# Mutating a minibinder against the omega subunit of RNA polymerase

Our target was omega, a small subunit of bacterial DNA-directed RNA polymerase. Its site was largely helical, with nonpolar side chains set among polar and positively charged ones.

The target sequence: MARITIEDCLQSPTDNRFRIILAASKRAHQINKGGQSLVPEDKDKPTVIALREIAEGKKTVDEILNQADHLEELF

The starting binder, a helical protein of 89 residues: SLSKKEEEEEEEDLELLEFFYENLPEEAKSLLKRLAKLMEKKKLSKKEKEELKKIIEKFEEMGKEAKDEREKKFYKRLIEEAKDFLKEQ

Predicted starting complex, target first:
């Protein structure tokens, strides 16, 4: 049985653990505010859902972080 | 299945993400954004290395002042990775 980890989300040479944390947190806030999940939610927390989205390649770290211009609630 | 050490590390990572998602002070978020930007580079300039060192010092100070054990652990992990990155420069 596979558990989601931050290591599963390291898809690019420029990704690091803290970029993943930043991206997952931002995406989790979007989901929590009513954004549509791109993976089955399975009653998981928004943070876990966000990690699964990144790990499955549904969104990249760069895509999520580049949306920060109008989603400033994370920073 | 994962070894016990790997399972503890996974649980710790998820707890750190959840803490960051819910609780991190605005100053810490701003510093982390700068830190992440520096750490995505292959090589830092002299000025960028000094900025990284100052960010590390700030997180060390914030770790000493933090009352939440999850917050202290988050800063400790962040500092450790930033210092390792600095050594590679």
């Amino acid at each position: 049985m596979a558990r989601i980890t931050i290591e599963d989300c390291l898809q690019s040479p420029t990704d690091n653990r803290f970029r993943i944390i930043l991206a997952a947190s931002k995406r989790a806030h979007q989901i929590n505010k009513g954004g549509q999940s791109l993976v089955p939610e399975d009653k998981d927390k928004p943070t876990v859902i966000a990690l699964r989205e990144i790990a499955e390649g549904k969104k990249t770290v760069d895509e999520i972080l580049n949306q920060a211009d109008h989603l400033e609630e994370l920073f | 299945s994962l070894s016990k050490k790997e399972e503890e590390e996974e649980e710790e990572d998820l707890e750190l993400l959840e803490f960051f998602y819910e609780n991190l002070p605005e100053e810490a978020k701003s510093l982390l954004k700068r830190l992440a930007k520096l750490m995505e580079k292959k090589k830092l300039s002299k000025k960028e290395k000094e900025e990284l060192k100052k960010i590390i010092e700030k997180f060390e100070e914030m770790g000493k002042e933090a009352k939440d054990e999850r917050e202290k652990k988050f800063y400790k992990r962040l500092i450790e990775e930033a210092k390792d990155f600095l050594k590679e420069q």

At the outset, binder helix 1 ran past the target's I21, S25 and T47, while helices 2 and 4 met its F18. Each variant was built on the best design so far, the incumbent, and compared with it. Nothing was measured: the structures were computed, and the outcomes reflect how a structure prediction model judged each interface.

## 1. E88->M

This mutation was predicted to be neutral. Near the end of binder helix 4, neither glutamate nor methionine kept steady contact with the target.

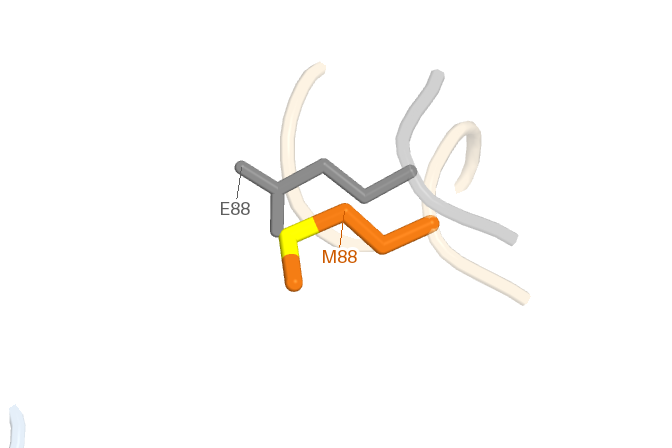
E88->M, with no target residue near enough to draw; close-ups show the old side chain in gray, the new in orange and target residues in blue. Throughout, dashed lines are the polar contacts of just the one model drawn; some don't hold up in repeat predictions, and the text doesn't count them.

## 2. L17->I

By the model, binding was about as likely as before. In helix 1, leucine had nestled against the target's I21, A24, S25, T47 and L51. Isoleucine, equally nonpolar, kept all but S25, and the loss of some polar contacts elsewhere carried no evident cost.

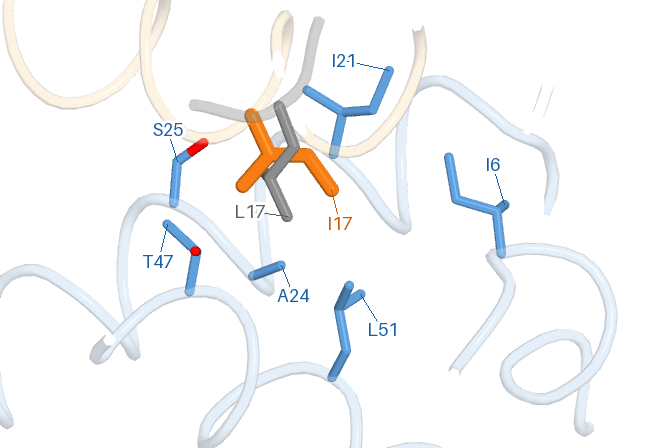
L17->I with the target's I6, I21, A24, S25, T47 and L51.

## 3. E10->D

Shortening this helix 1 acid made no predicted difference. Aspartate still rested on the target's T5, although it also came near the like charge of the target's E7.

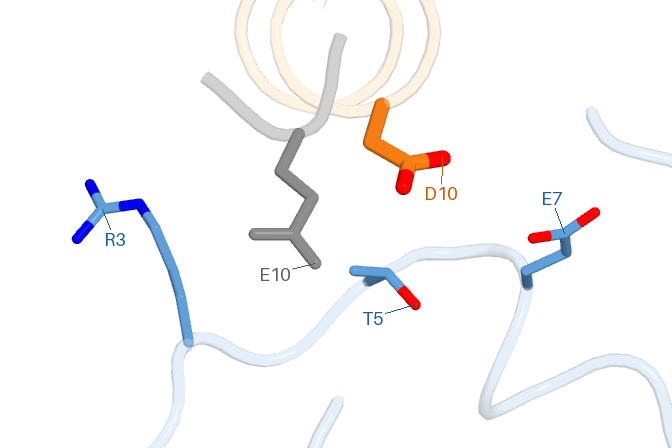
E10->D with the target's R3, T5 and E7.

## 4. Y21->D

The model rated this change neutral too. The helix 1 tyrosine had lain against the target's A28, H29 and T47. Aspartate kept T47 and hydrogen-bonded to the target's S25, perhaps making up for the missing ring.

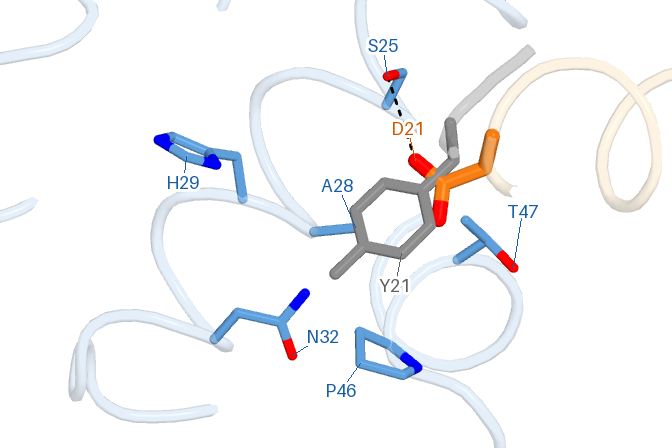
Y21->D with the target's S25, A28, H29, N32, P46 and T47.

## 5. E10->M + L78->I

Together, these left the predicted chance of binding essentially unchanged. Methionine took over the contact with the target's T5, and in helix 4 isoleucine met the target's F18 as leucine had.

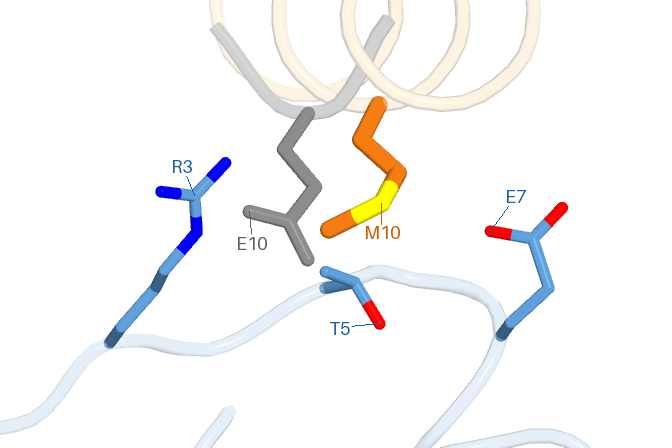
E10->M with the target's R3, T5 and E7.

## 6. L17->A + E18->Y

The pair was predicted to be neutral, although the binder shifted. Alanine gave up leucine's packing, leaving a backbone hydrogen bond to the target's S25. Where glutamate had bonded to the target's T47, tyrosine spread over its A28, H29 and T47 and bonded to N32. The added bulk may have offset the lost leucine. The starting design remained the incumbent.

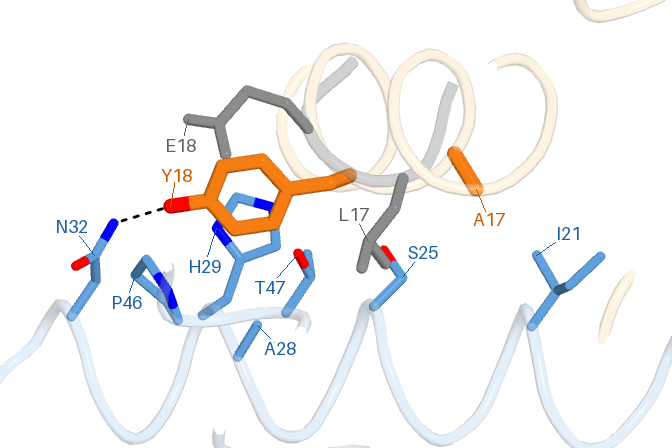
L17->A + E18->Y, with the old binder laid onto the new pose, beside the target's I21, S25, A28, H29, N32, P46 and T47.

## 7. F74->V

Binding was neither more nor less likely, by the model. Neither side chain at this helix 4 position touched the target consistently.

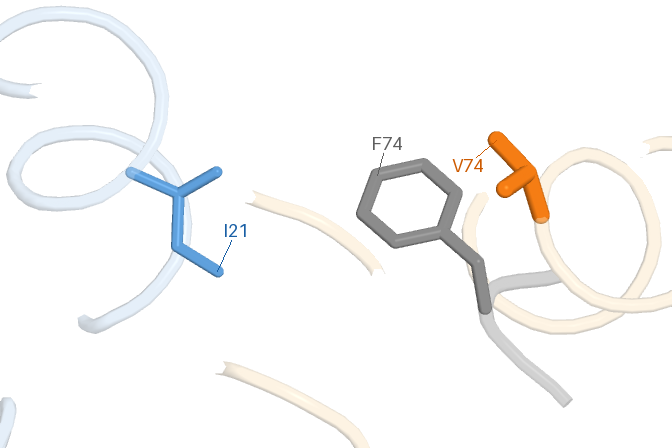
F74->V with the target's I21.

## 8. M39->G

This mutation was predicted to be beneficial, and the variant became the incumbent. Methionine in helix 2 had leaned on the target's F18; glycine instead made a backbone hydrogen bond to its N16. Removing the side chain may have let the helix settle closer. The pose shifted, costing the salt bridge from binder D13 to target R17 and the hydrogen bond from binder E18 to target T47.

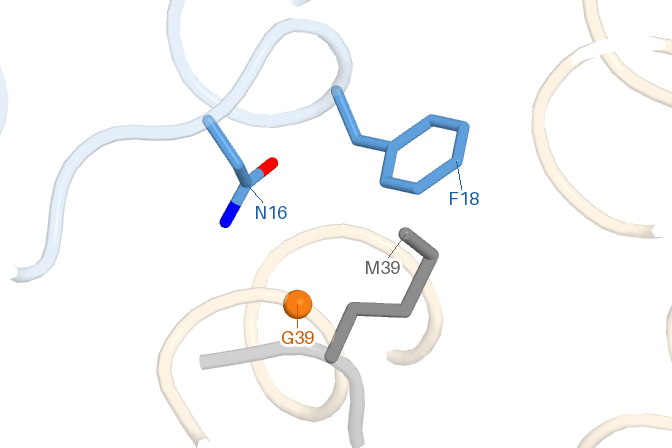
M39->G with the target's N16 and F18.

## 9. E18->V

The predicted effect was neutral, so the incumbent stayed. In its new pose, binder E18 had lain on the target's A28 and H29. With another shift, valine found the target's A24, S25, T47 and L51, apparently an even trade.

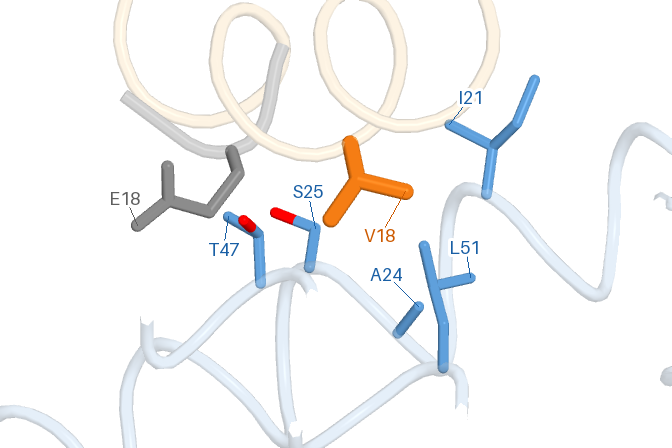
E18->V, with the old binder laid onto the new pose, beside the target's I21, A24, S25, T47 and L51.

## 10. L32->A

By the model, this variant was less likely to bind. Both residues, in helix 2, touched the target's L22, but alanine offers much less nonpolar surface and probably covered it less well.

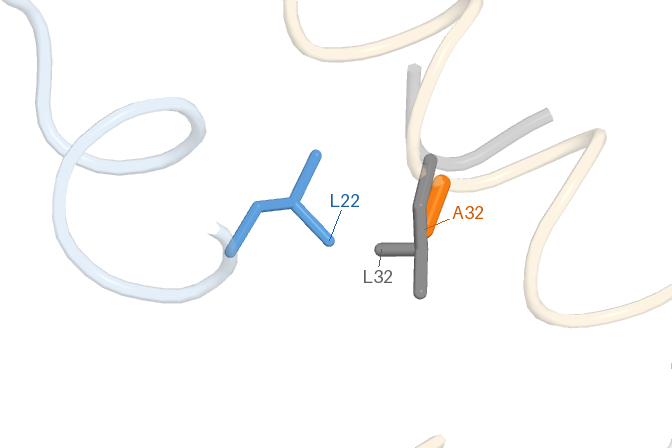
L32->A with the target's L22.

## 11. L35->F

The mutation was predicted to be deleterious. Phenylalanine met the target's F18 just as leucine had, but the binder moved, its A36 left F18, and its G39 lost the bond to the target's N16. The larger ring may have wedged helix 2 away.

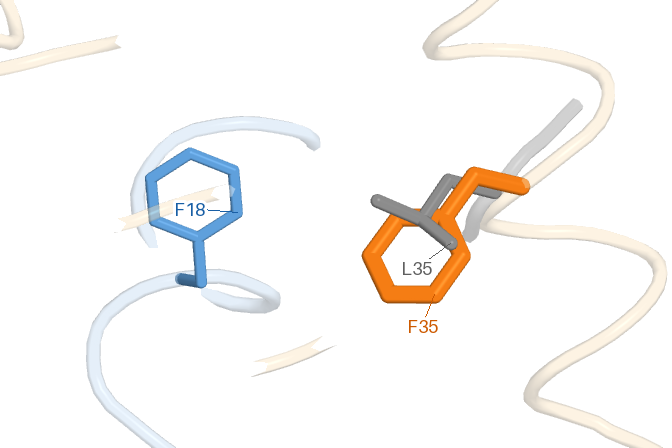
L35->F, with the old binder laid onto the new pose, beside the target's F18.

## 12. E8->Q + L32->W

This pair also made binding less likely, by the model. In helix 1, glutamine lost a glancing contact with the target's R3. Tryptophan reached beyond the target's L22 to I21 and F18, and the pose shifted. Crowding is plausible, but the two mutations were not separated.

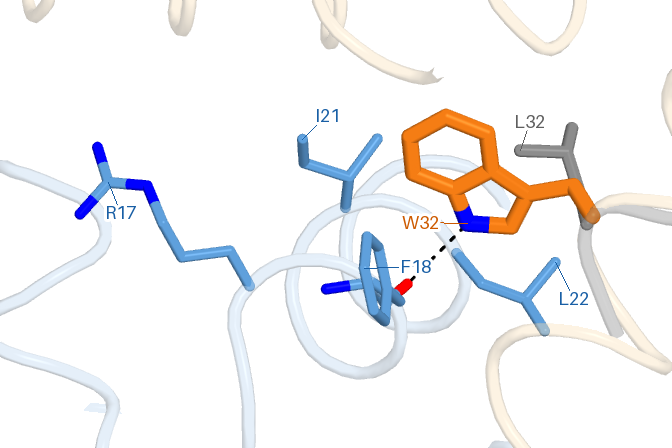
L32->W with the target's R17, F18, I21 and L22.

## 13. E40->K

Reversing this charge was predicted to be beneficial, and it was carried forward alongside G39. The helix 2 glutamate had formed a salt bridge with the target's R19. Lysine lay along R19 and the target's T14, despite repulsion from the arginine. The gain may have come from the accompanying shift, which restored the bridge from binder D13 to target R17 and brought binder L16 onto target I21.

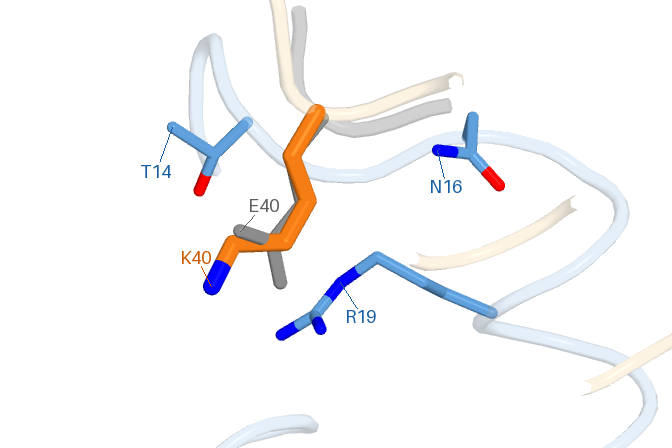
E40->K with the target's T14, N16 and R19.

## 14. D13->N

The model found this variant far less likely to bind. Aspartate in helix 1 had touched the target's I6 and paired with its R17. Asparagine, similar in size but uncharged, held neither, and other helix 1 contacts fell away. The charge seemed to anchor the helix in this pose.

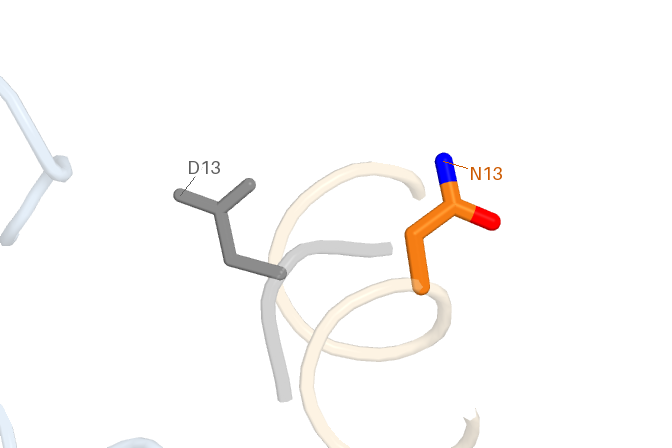
D13->N, with the old binder laid onto the new pose and no target residue near enough to draw.

## 15. L16->V + L52->T

These mutations were predicted to be deleterious together. In helix 1, the shorter valine no longer reached the target's I21, and binder D13 lost its salt bridge. Position 52, in helix 3, had no lasting target contact either way, but could have affected the fold, so the cause remained open.

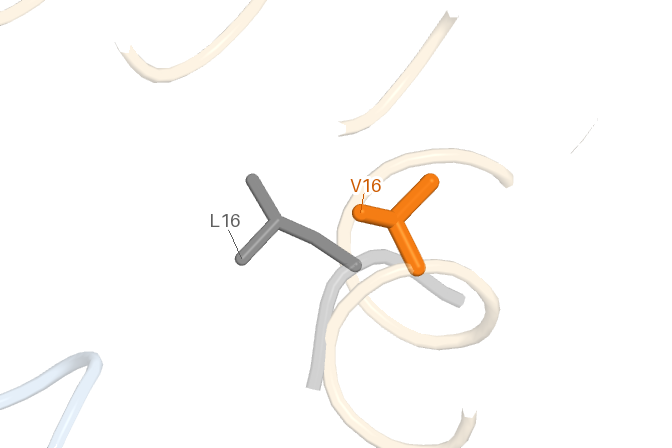
L16->V, with the old binder laid onto the new pose and no target residue near enough to draw.

## 16. E18->D

This small change was predicted to be strongly deleterious. In this incumbent, glutamate again hydrogen-bonded to the target's T47, which aspartate only grazed. The binder shifted, and its D13 left the target's I6 and R17. Since valine had been tolerated earlier, the trouble may have been a short, charged side chain that could neither reach its partner nor pack well.

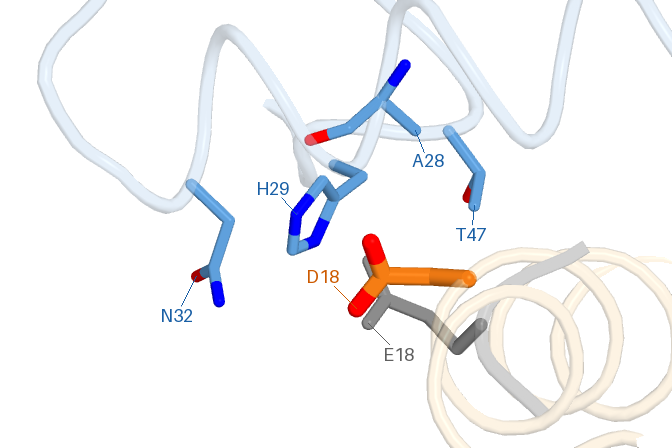
E18->D, with the old binder laid onto the new pose, beside the target's A28, H29, N32 and T47.

## 17. E18->Y + A36->T

Binding became far less likely, by the model, which could not place the binder with confidence. Glutamate had bonded to the target's T47, while alanine in helix 2 had fitted against its N16, F18 and R19. Threonine may have been too bulky there, but Y18 had only been tolerated in a different design, so neither mutation could be singled out.

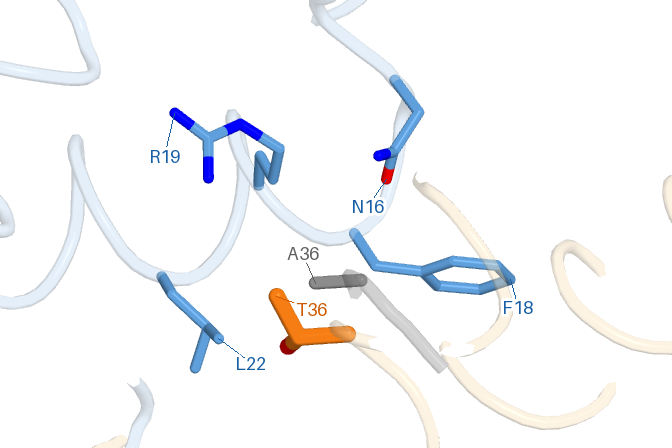
A36->T with the target's N16, F18, R19 and L22.

## 18. A82->M

The prediction was strongly deleterious. Both residues, in helix 4, merely brushed the target's F18, so their own contacts did not explain it. Helix 1 lost contacts with the target's I21, S25 and T47, perhaps because methionine disturbed the binder's packing.

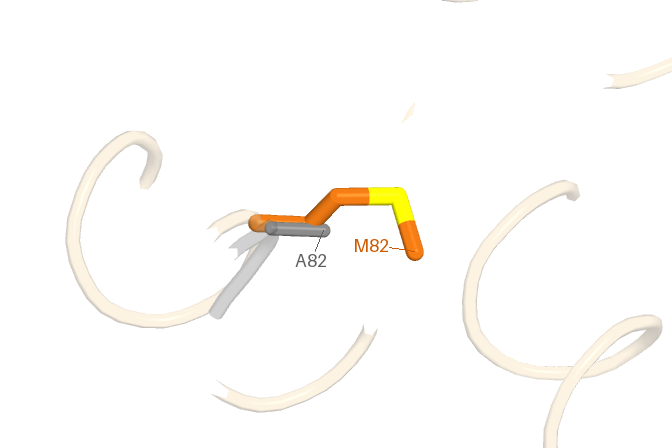
A82->M, with the old binder laid onto the new pose and no target residue near enough to draw.

## 19. L24->P + E88->M

The model found this variant more likely to bind, and both mutations were kept. Proline gave up the loop leucine's contacts with the target's H29 and F75, while position 88 stayed clear of the target. Binder L14 gained the target's V48, and binder L16 left its I21. Proline may have stiffened the loop, and E88->M had been neutral in the starting design, but neither was tested alone here.

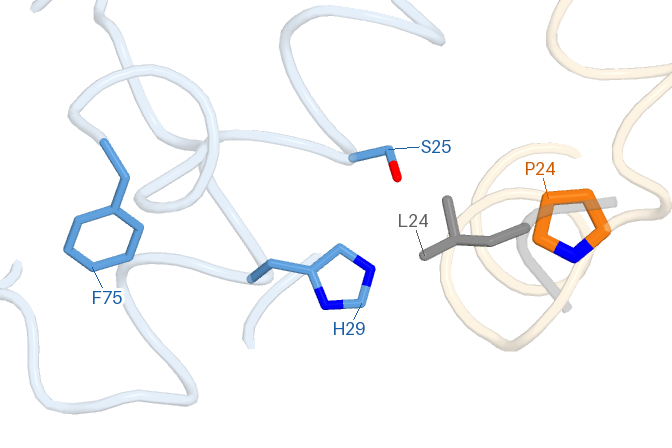
L24->P with the target's S25, H29 and F75.

## The final design and what the target wants

The best design overall carried L24->P + M39->G + E40->K + E88->M. It had a confidently modelled interface and was predicted to be far more likely to bind than the start.

Its sequence: SLSKKEEEEEEEDLELLEFFYENPPEEAKSLLKRLAKLGKKKKLSKKEKEELKKIIEKFEEMGKEAKDEREKKFYKRLIEEAKDFLKMQ

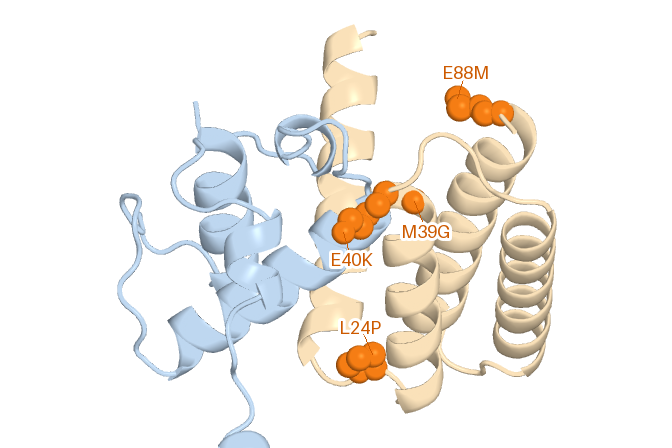
The final complex, with the target in pale blue, the binder in pale orange and side chains that differ from the start as orange spheres.

The predictions favored a close fit of binder helix 2 around the target's N16, F18, R19 and L22. That meant leucines at binder positions 32 and 35, glycine at 39 and probably a small residue at 36. At 40, lysine was preferred to glutamate despite the neighboring arginine. Binder L78 and E81 completed the packing on the target's F18, although their necessity was not established.

On helix 1, the predictions favored aspartate at 13, facing the target's R17, and glutamate over aspartate at 18, within reach of its T47. Binder L17, F20 and Y21 covered the target's surface from I21 to H29, with 17 and 21 accepting substitutes in the starting design, as did 10.

What the predictions argued against was removing the charge at binder position 13, shortening the acid at 18, shrinking 32 or enlarging 35 and 82. Added bulk at 32 and 36 was also suspect, though it was tried only alongside other mutations.